The target is a thiol-disulfide isomerase from Pseudomonadota, possibly a single domain of it: MPEVSATRLRRQALKRLAVWAGAASLLPAAQAASFDLTRWPPSLAVPPLQAMDLQGKVWKLADLRGRAVLLNFWASWCEPCRAEMPTLQQLAEIYGPEKLVVLAINFREGPRRINQYVQATGMNLPVLLDPSGDIAKQWGANVFPTTILIDAEGRPRQRVRGEVDWTGREAAALVEPLLRR

The starting binder is a 126-residue nanobody: DVQLVESGGGLVQAGGSLRLSCAASGFTFSDYAMYWGRQAPGKGREWVSGITRRGRNLAYASSVKGRFTISRDNAKNTLYLQMNNLKPEDTALYYCVKLKGKAVMIGGGANLPFYWGQGTQVTVSS

This is the structural model for those sequences.
């Protein structure tokens, strides 16, 4: 009597414990974010943006009203910038140019170096030149990558510092609100 | 929790050498660029040196270039600073720095969103 009952109870407990332990151990642990997110201060003036791209076209932020804008500050030697760049290109393709403009603002590199990078990687975003580094300074891009999220009314809303998978759920949560008025 | 624990400081005569270490935990060390900063008595913080996540790019403040060498051991989650030909103006609290995101600094910056340790004191006597 006791021997048979104890054996059945131990097997039943092991099954329940194994199922619970297995299921609990499969839950992902919390991870530190790969990027830091801060709000653009409401009291801070919006800097102007006017810069020439690699093909000689002049871009002005004021001409982009009606579309969300991502200003991505990068350099070709910046490993985390390189890691995220394909996902920025994919993001731009997903939303299309009528909804989203992604401008890759290059920090203090010459056109020859930038062209070598573009050809080696197949990057096809507009690349804006910042040879003095003044644009990065005016926009507070003191770490790279920094991405400034600007809504369709031309108001910067957030600064994203660090590498992002721009095709992931976290990025969708950052970008979708920019498309609303 | 991110933890950065510095060691290897001490008192040394001018011209001497020290090797600082920073033991890192609470994050994937090999995914991040790492930095050394210092703060001299009565002064603001200044950056000293930086190293990319794989150690392929190194940067130094002009005041230490040629005398200090940054390195890392990703298998041991440890950042190092070899300090040679020490001068009295090198006297400072030295601390290691991790940025909050996977990012690199664009030069010196005191108010960046980063983690730092409590530091290790380096004192150089004349």
């Amino acid at each position: 009597m006791p021997e048979v009952s104890a054996t059945r109870l131990r097997r039943q407990a092991l099954k329940r414990l194994a199922v619970w332990a297995g299921a609990a151990s499969l839950l992902p642990a919390a991870q530190a974010a790969s990027f830091d997110l801060t709000r653009w201060p409401p009291s801070l003036a919006v800097p102007p943006l006017q810069a020439m791209d690699l093909q000689g076209k002049v871009w002005k932020l004021a001409d982009l009203r009606g579309r969300a804008v991502l200003l991505n500050f990068w350099a070709s030697w910046c490993e985390p910038c390189r890691a995220e760049m394909p996902t920025l290109q994919q993001l731009a393709e997903i939303y299309g140019p009528e909804k989203l403009v992604v401008l890759a603002i290059n920090f203090r590199e010459g056109p020859r170096r930038i062209n070598q990078y573009v050809q080696a990687t197949g990057m096809n975003l507009p690349v804006l030149l910042d040879p003095s580094g003044d644009i990065a300074k005016q926009w507070g891009a003191n770490v790279f990558p920094t991405t400034i999220l600007i809504d369709a009314e031309g108001r910067p809303r957030q600064r994203v510092r660090g590498e992002v998978d721009w095709t992931g759920r976290e990025a969708a949560a950052l970008v979708e609100p920019l498309l609303r008025r | 929790d991110v933890q950065l624990v510095e060691s290897g400081g001490g008192l040394v005569q001018a011209g001497g050498s020290l090797r600082l270490s920073c033991a890192a935990s609470g994050f994937t060390f090999s995914d991040y660029a790492m930095y050394w900063g210092r703060q001299a008595p009565g002064k603001g913080r200044e950056w000293v040196s930086g190293i990319t996540r794989r150690g392929r790019n190194l940067a130094y403040a002009s005041s230490v270039k040629g005398r200090f060498t940054i390195s890392r051991d990703n298998a041991k989650n440890t950042l190092y600073l070899q300090m040679n030909n020490l001068k009295p103006e090198d006297t400072a609290l030295y601390y290691c720095v991790k940025l909050k995101g996977k990012a690199v600094m664009i030069g010196g910056g005191a108010n960046l969103p980063f983690y730092w340790g409590q530091g290790t004191q380096v004192t150089v006597s004349s």

Numbering runs sequentially along each chain rather than by an antibody scheme, and swaps always refer to the binder. All structures and outcomes here are model predictions, and experiments might disagree.

The site centres on the target's W77–P80 and N142–F144 stretches, with S34, D36, R161 and E163 alongside. The binder's CDR3 covers most of it, while R53 in CDR2 forms a salt bridge with target E79. Each trial is compared with the working design, the best so far.

What does V104I/L112A do in CDR3? Predicted affinity holds steady, and the start remains the working design. Isoleucine keeps valine's backbone hydrogen bond to target F144 but no longer packs against it, while the shorter A112 only grazes target N142 and V143.

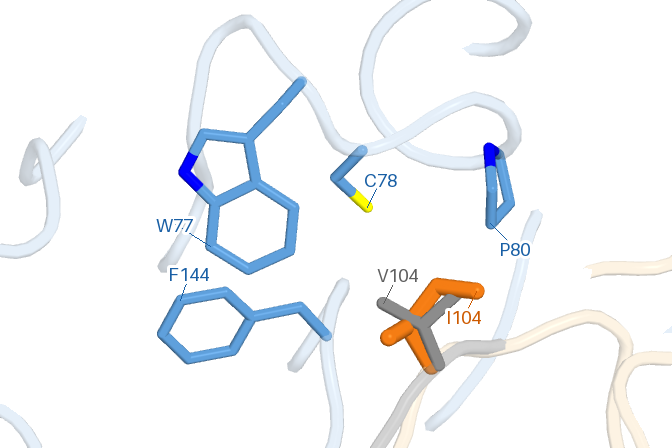
V104I beside target W77, C78, P80 and F144, with the old side chain gray, the new one orange and the target blue. In every panel, a dashed line is a polar contact in that particular model; some don't hold up in repeat predictions, and the text doesn't count them.

How does G101F/V104I/A110D fare in the same loop? Predicted affinity increases, and this becomes the working design. Where glycine made little contact, F101 rests against target F35, D36, V143 and R161. I104 behaves as before, and D110 has no steady partner. The added aromatic surface is a plausible cause, though it is not tested alone.

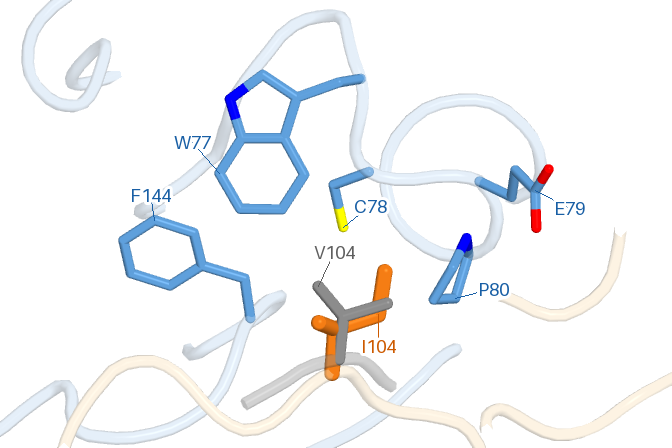
V104I with target W77, C78, E79, P80 and F144.

What follows from R54N/F101V, spanning CDR2 and CDR3? The variant underperforms in silico. N54 gives up arginine's hold on target E79. As the pose shifts, the smaller V101 trades target V143 and R161 for S34 and G162. Either change could be responsible.

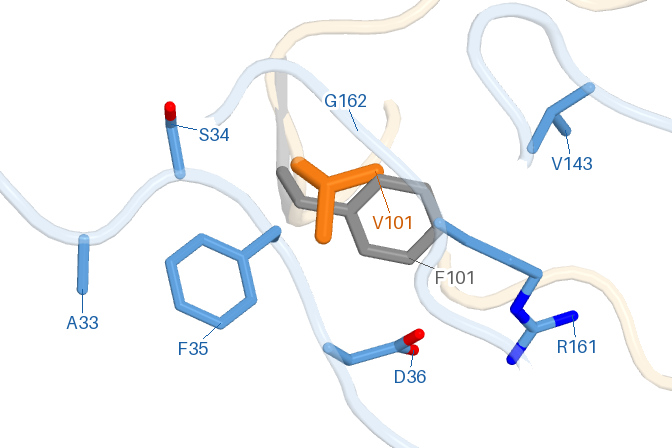
F101V with target S34, F35, D36, V143, R161 and G162.

What about N57I in CDR2 with L99K/Y115L in CDR3? By the model, this design is far less likely to bind, and its placement is too uncertain to read. The original residues have little or no target contact, so lost contacts offer no explanation.

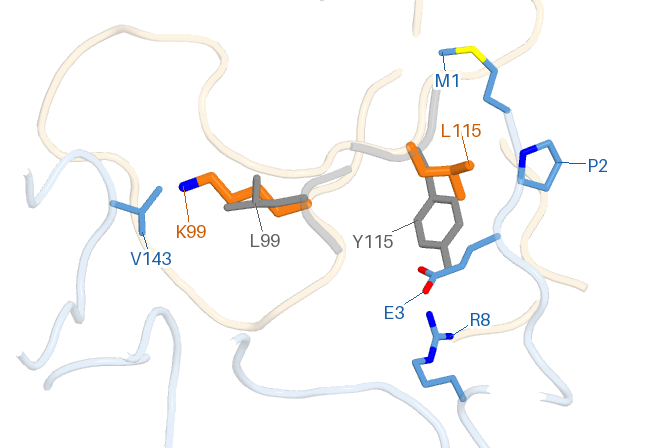
Y115L/L99K laid onto the earlier pose, with target M1, P2, E3, R8 and V143.

How does CDR3 take I106L/D110E? Predicted affinity decreases. I106 nestles among target W77, F107, N142, V143 and F144. Leucine keeps the backbone bond to N142 but packs against only N142 and F144, suggesting that branch position matters in this largely hydrophobic patch. E110 merely brushes N142.

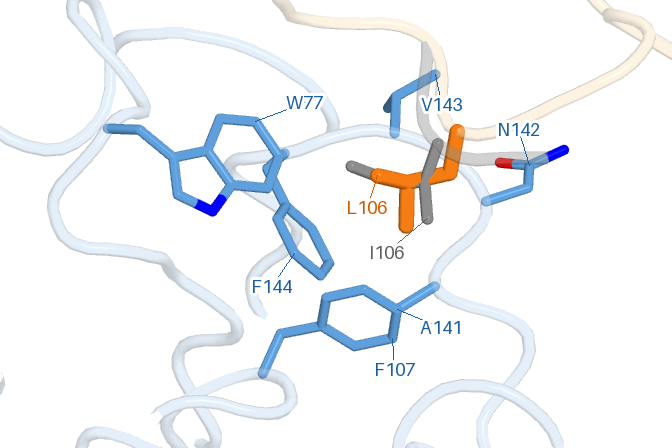
I106L with target W77, F107, N142, V143 and F144.

And L99I/I106L, also in CDR3? The pair underperforms badly in silico. I99 loses a faint contact with target V143, and L106 again misses target W77 and V143. The repeated loss points toward a preference for isoleucine at 106.

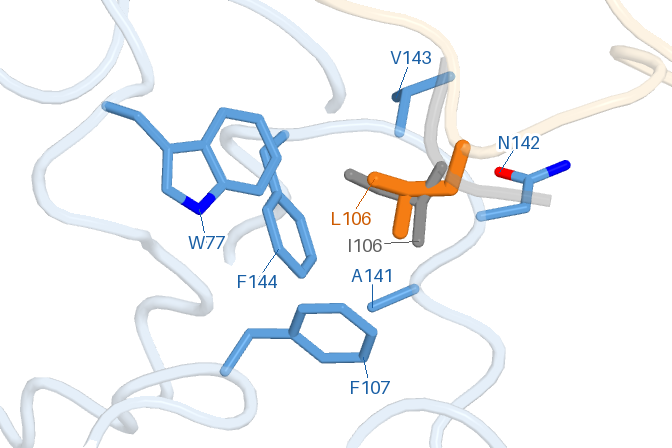
I106L amid target W77, F107, A141, N142, V143 and F144.

What does R53V/N57W do in CDR2? By the model, binding is about as likely as before, so the working design stays. The pose shifts, and V53 lacks arginine's backbone bond to target E79 and salt bridge with target E163. W57 gains packing against target W77, which may compensate.

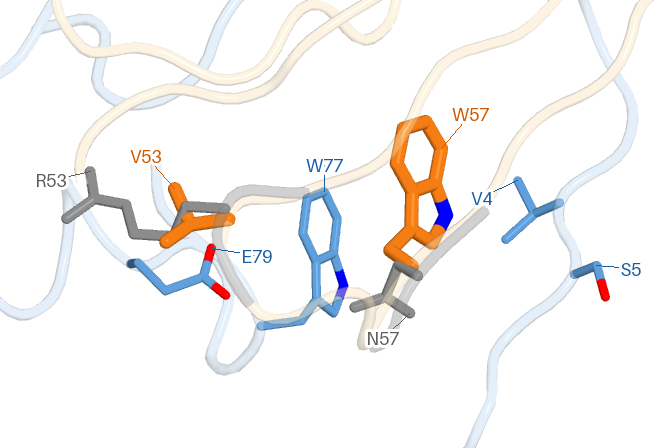
R53V/N57W near target W77 and E79, with the old binder laid onto the new pose.

What comes of R54Y in CDR2 with G107F in CDR3? It outperforms in silico and becomes the working design. Y54 preserves arginine's contacts with target E79, which binder T52 now also hydrogen-bonds. Glycine 107 only skimmed target N142, whereas the new ring lies against target F107, A136, K137 and N142, and its backbone bonds to N142. This wider footprint probably contributes.

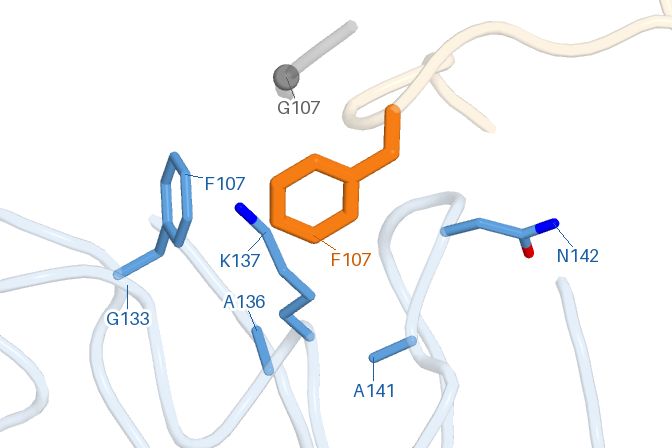
G107F with target F107, A136, K137, A141 and N142.

Where does R56L/N111R/L112F, across CDR2 and CDR3, lead? Predicted affinity decreases sharply. Positions 56 and 111 make little contact before or after, and F112 adds target R161 to leucine's partners. The pose shifts, and binder T52 and L99 lose packing on target E79 and V143, but the contacts hardly explain so large a drop.

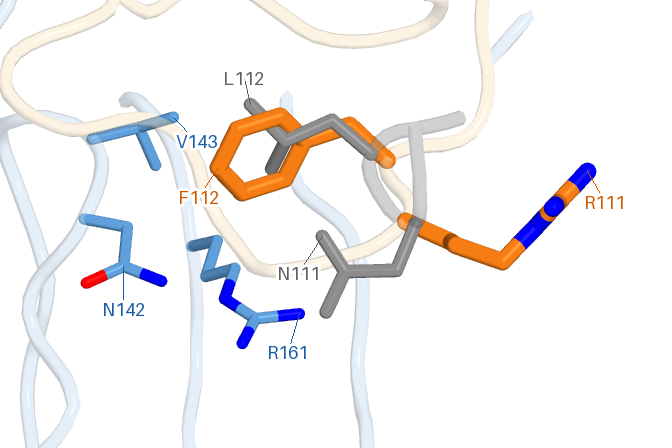
L112F/N111R near target N142, V143 and R161, with the old binder laid onto the new pose.

What happens with Y54S in CDR2 and M105W in CDR3? The model rates this variant more likely to bind, and it is carried forward. S54 keeps the backbone bond to target E79 and adds a side-chain hydrogen bond, as suits a small hydroxyl beside a carboxylate. W105, like methionine, only grazes target N142 and V143. The pose also shifts, bringing binder F107 onto target A141, so the credit is uncertain.

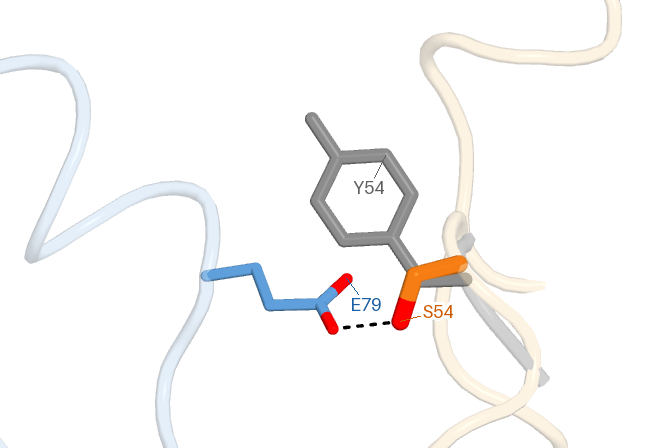
Y54S beside target E79.

How does K102R/F114T play out in CDR3? It underperforms in silico. R102 retains lysine's backbone bonds to target S34 and E163 but stops packing against S34 as the pose shifts. Neither residue at 114 has steady contact. Keeping the positive charge may not be enough at 102.

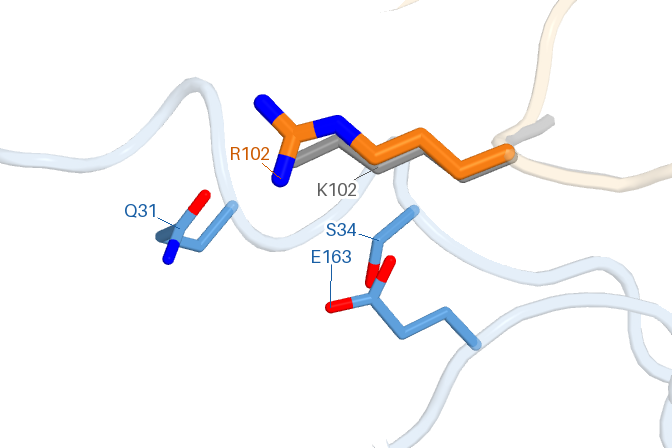
K102R with target Q31, S34 and E163.

What of D31S in CDR1 with K102R/L112G in CDR3? Binding becomes far less likely, by the model. In a shifted pose, R102 gains a salt bridge with target E163 but lets go of target S34. G112 loses leucine's packing, and position 31 stays out of contact. Weakened contact with S34 is common to both K102R variants and may matter.

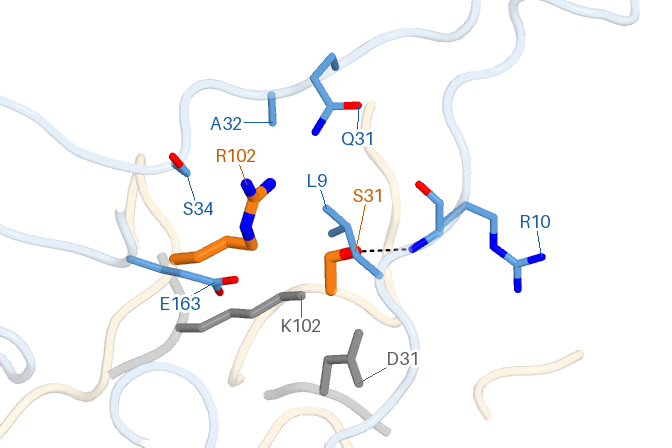
K102R/D31S with target L9, R10, Q31, A32, S34 and E163.

How does S54R in CDR2 combine with W105M/L112G in CDR3? Predicted affinity decreases, and the pose shifts. R54 loses serine's side-chain bond to target E79 and sits near target R82, where like charges may repel. Position 105 remains marginal, while G112 exchanges leucine's packing for a backbone bond to target R161.

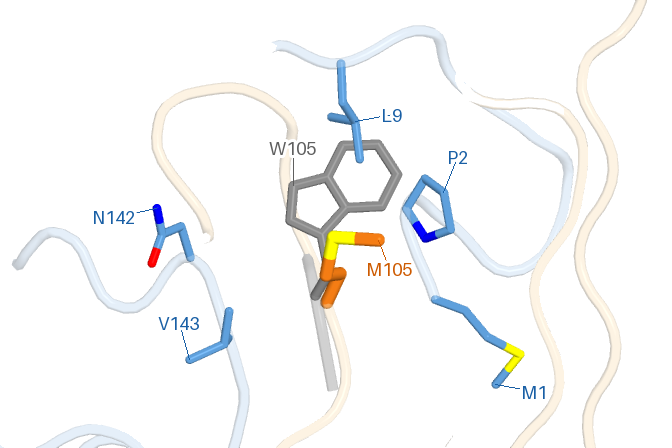
W105M near target N142 and V143, with the old binder laid onto the new pose.

What is the effect of S54L in CDR2 with I104A in CDR3? The design underperforms by a wide margin in silico. The pose moves, and L54 touches target E79 without hydrogen-bonding to it. A104 keeps its backbone bond but appears too short to cover target W77, C78 and P80. Both losses could count.

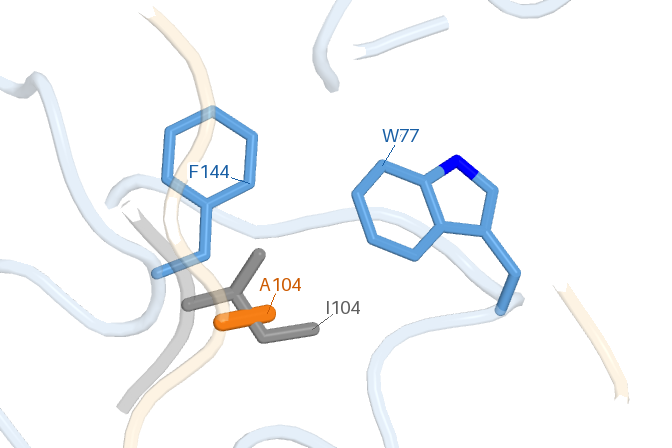
I104A with target W77 and F144, the old binder laid onto the new pose.

What if A59W in CDR2 accompanies W105M/L112G? Predicted affinity is essentially unchanged, and the working design stays. Position 59 has no steady contact either way, and M105 remains marginal. In the shifted pose, G112 again bonds to target R161, while binder D110 and N111 bond to target N142. Since the same pair loses ground alongside S54R, arginine 54 looks the likelier culprit there.

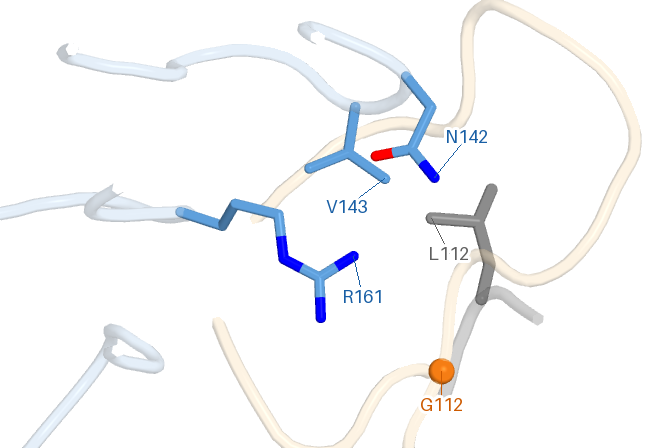
L112G with target N142, V143 and R161.

How does S54R/F101G, in CDR2 and CDR3, compare? Predicted affinity decreases steeply. R54 scarcely reaches target E79, and glycine forfeits the ring's packing against target F35, D36, V143 and R161. The pose shifts, and binder R53 loses E79 too. The ring may help hold the binder in position.

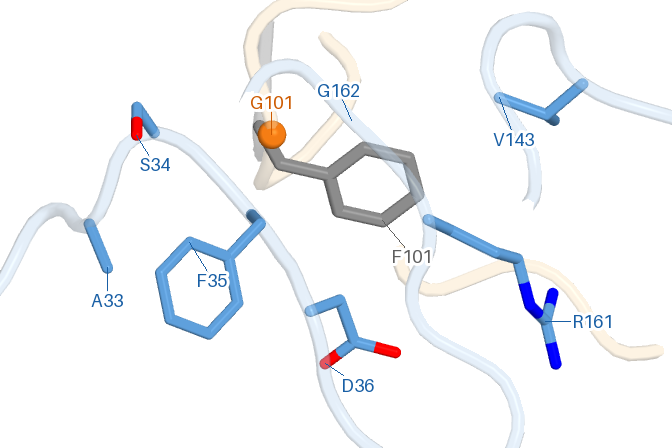
F101G with target F35, D36, V143 and R161.

What does Y32F in CDR1 do alongside A103P in CDR3? The model finds binding far less likely and settles on no reliable pose. Phenylalanine lacks the hydroxyl with which Y32 bonds to the backbone of target A33. Proline might distort the loop where A103 rests against target V143. Neither explanation is isolated.

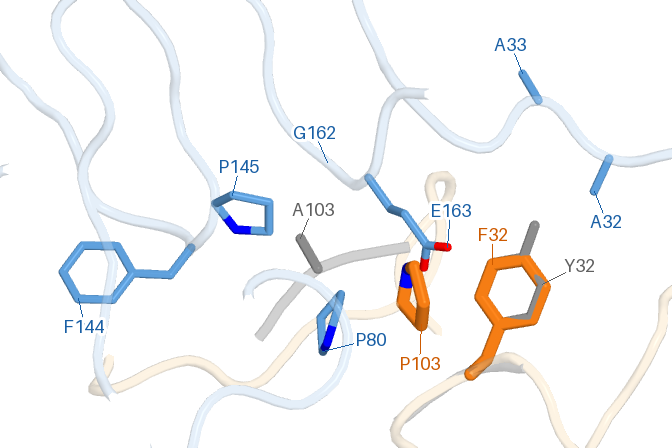
A103P/Y32F laid onto the earlier pose, with target A32, A33, F144, G162 and E163.

And T52R in CDR2 with I106D in CDR3? This variant underperforms heavily in silico. R52 turns a faint touch on target E79 into packing and bonds to the backbone of target W77. D106, however, loses nearly all of isoleucine's contacts, and in the shifted pose binder F107 leaves target A136, K137 and A141. A carboxylate probably suits this hydrophobic patch poorly.

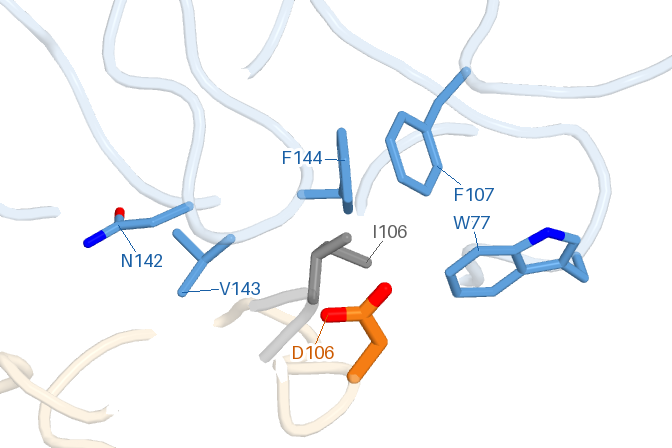
I106D with target W77, F107, N142, V143 and F144.

The best design overall carries R54S/G101F/V104I/M105W/G107F/A110D. It has a confidently modelled interface and far outperforms the start in silico: DVQLVESGGGLVQAGGSLRLSCAASGFTFSDYAMYWGRQAPGKGREWVSGITRSGRNLAYASSVKGRFTISRDNAKNTLYLQMNNLKPEDTALYYCVKLKFKAIWIFGGDNLPFYWGQGTQVTVSS

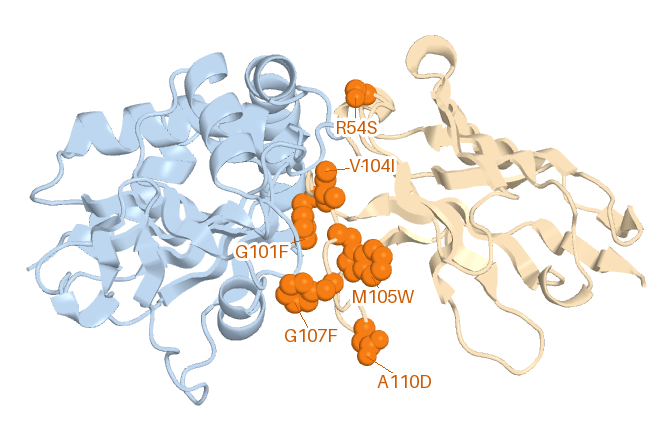
The final complex, with the target pale blue, the binder pale orange and side chains that differ from the start as orange spheres.

Against this target, the predictions favor a CDR3 that combines hydrophobic packing with backbone hydrogen bonds. That means phenylalanine at 101 against target F35, V143 and R161, valine or isoleucine at 104 over target W77–P80, isoleucine at 106 among the target's aromatic rings, and phenylalanine at 107 toward target A136 and K137. Binder K102, I104, I106 and F107 supply the backbone pairing. At the edges, the predictions favor a small hydrogen-bond donor at 54 for target E79, and keeping binder Y32 and A103. The side chains of binder R53 and L112 appear replaceable in some combinations.

Designs fare worse in the model when they shrink 101, cut 104 to alanine, put leucine or aspartate at 106, put arginine at 102, or replace S54 with arginine or leucine. These swaps all come in combinations, so the best-supported advice is the recurring pattern: preserve the close fit of CDR3, and do not expect a new salt bridge to make up for losing it.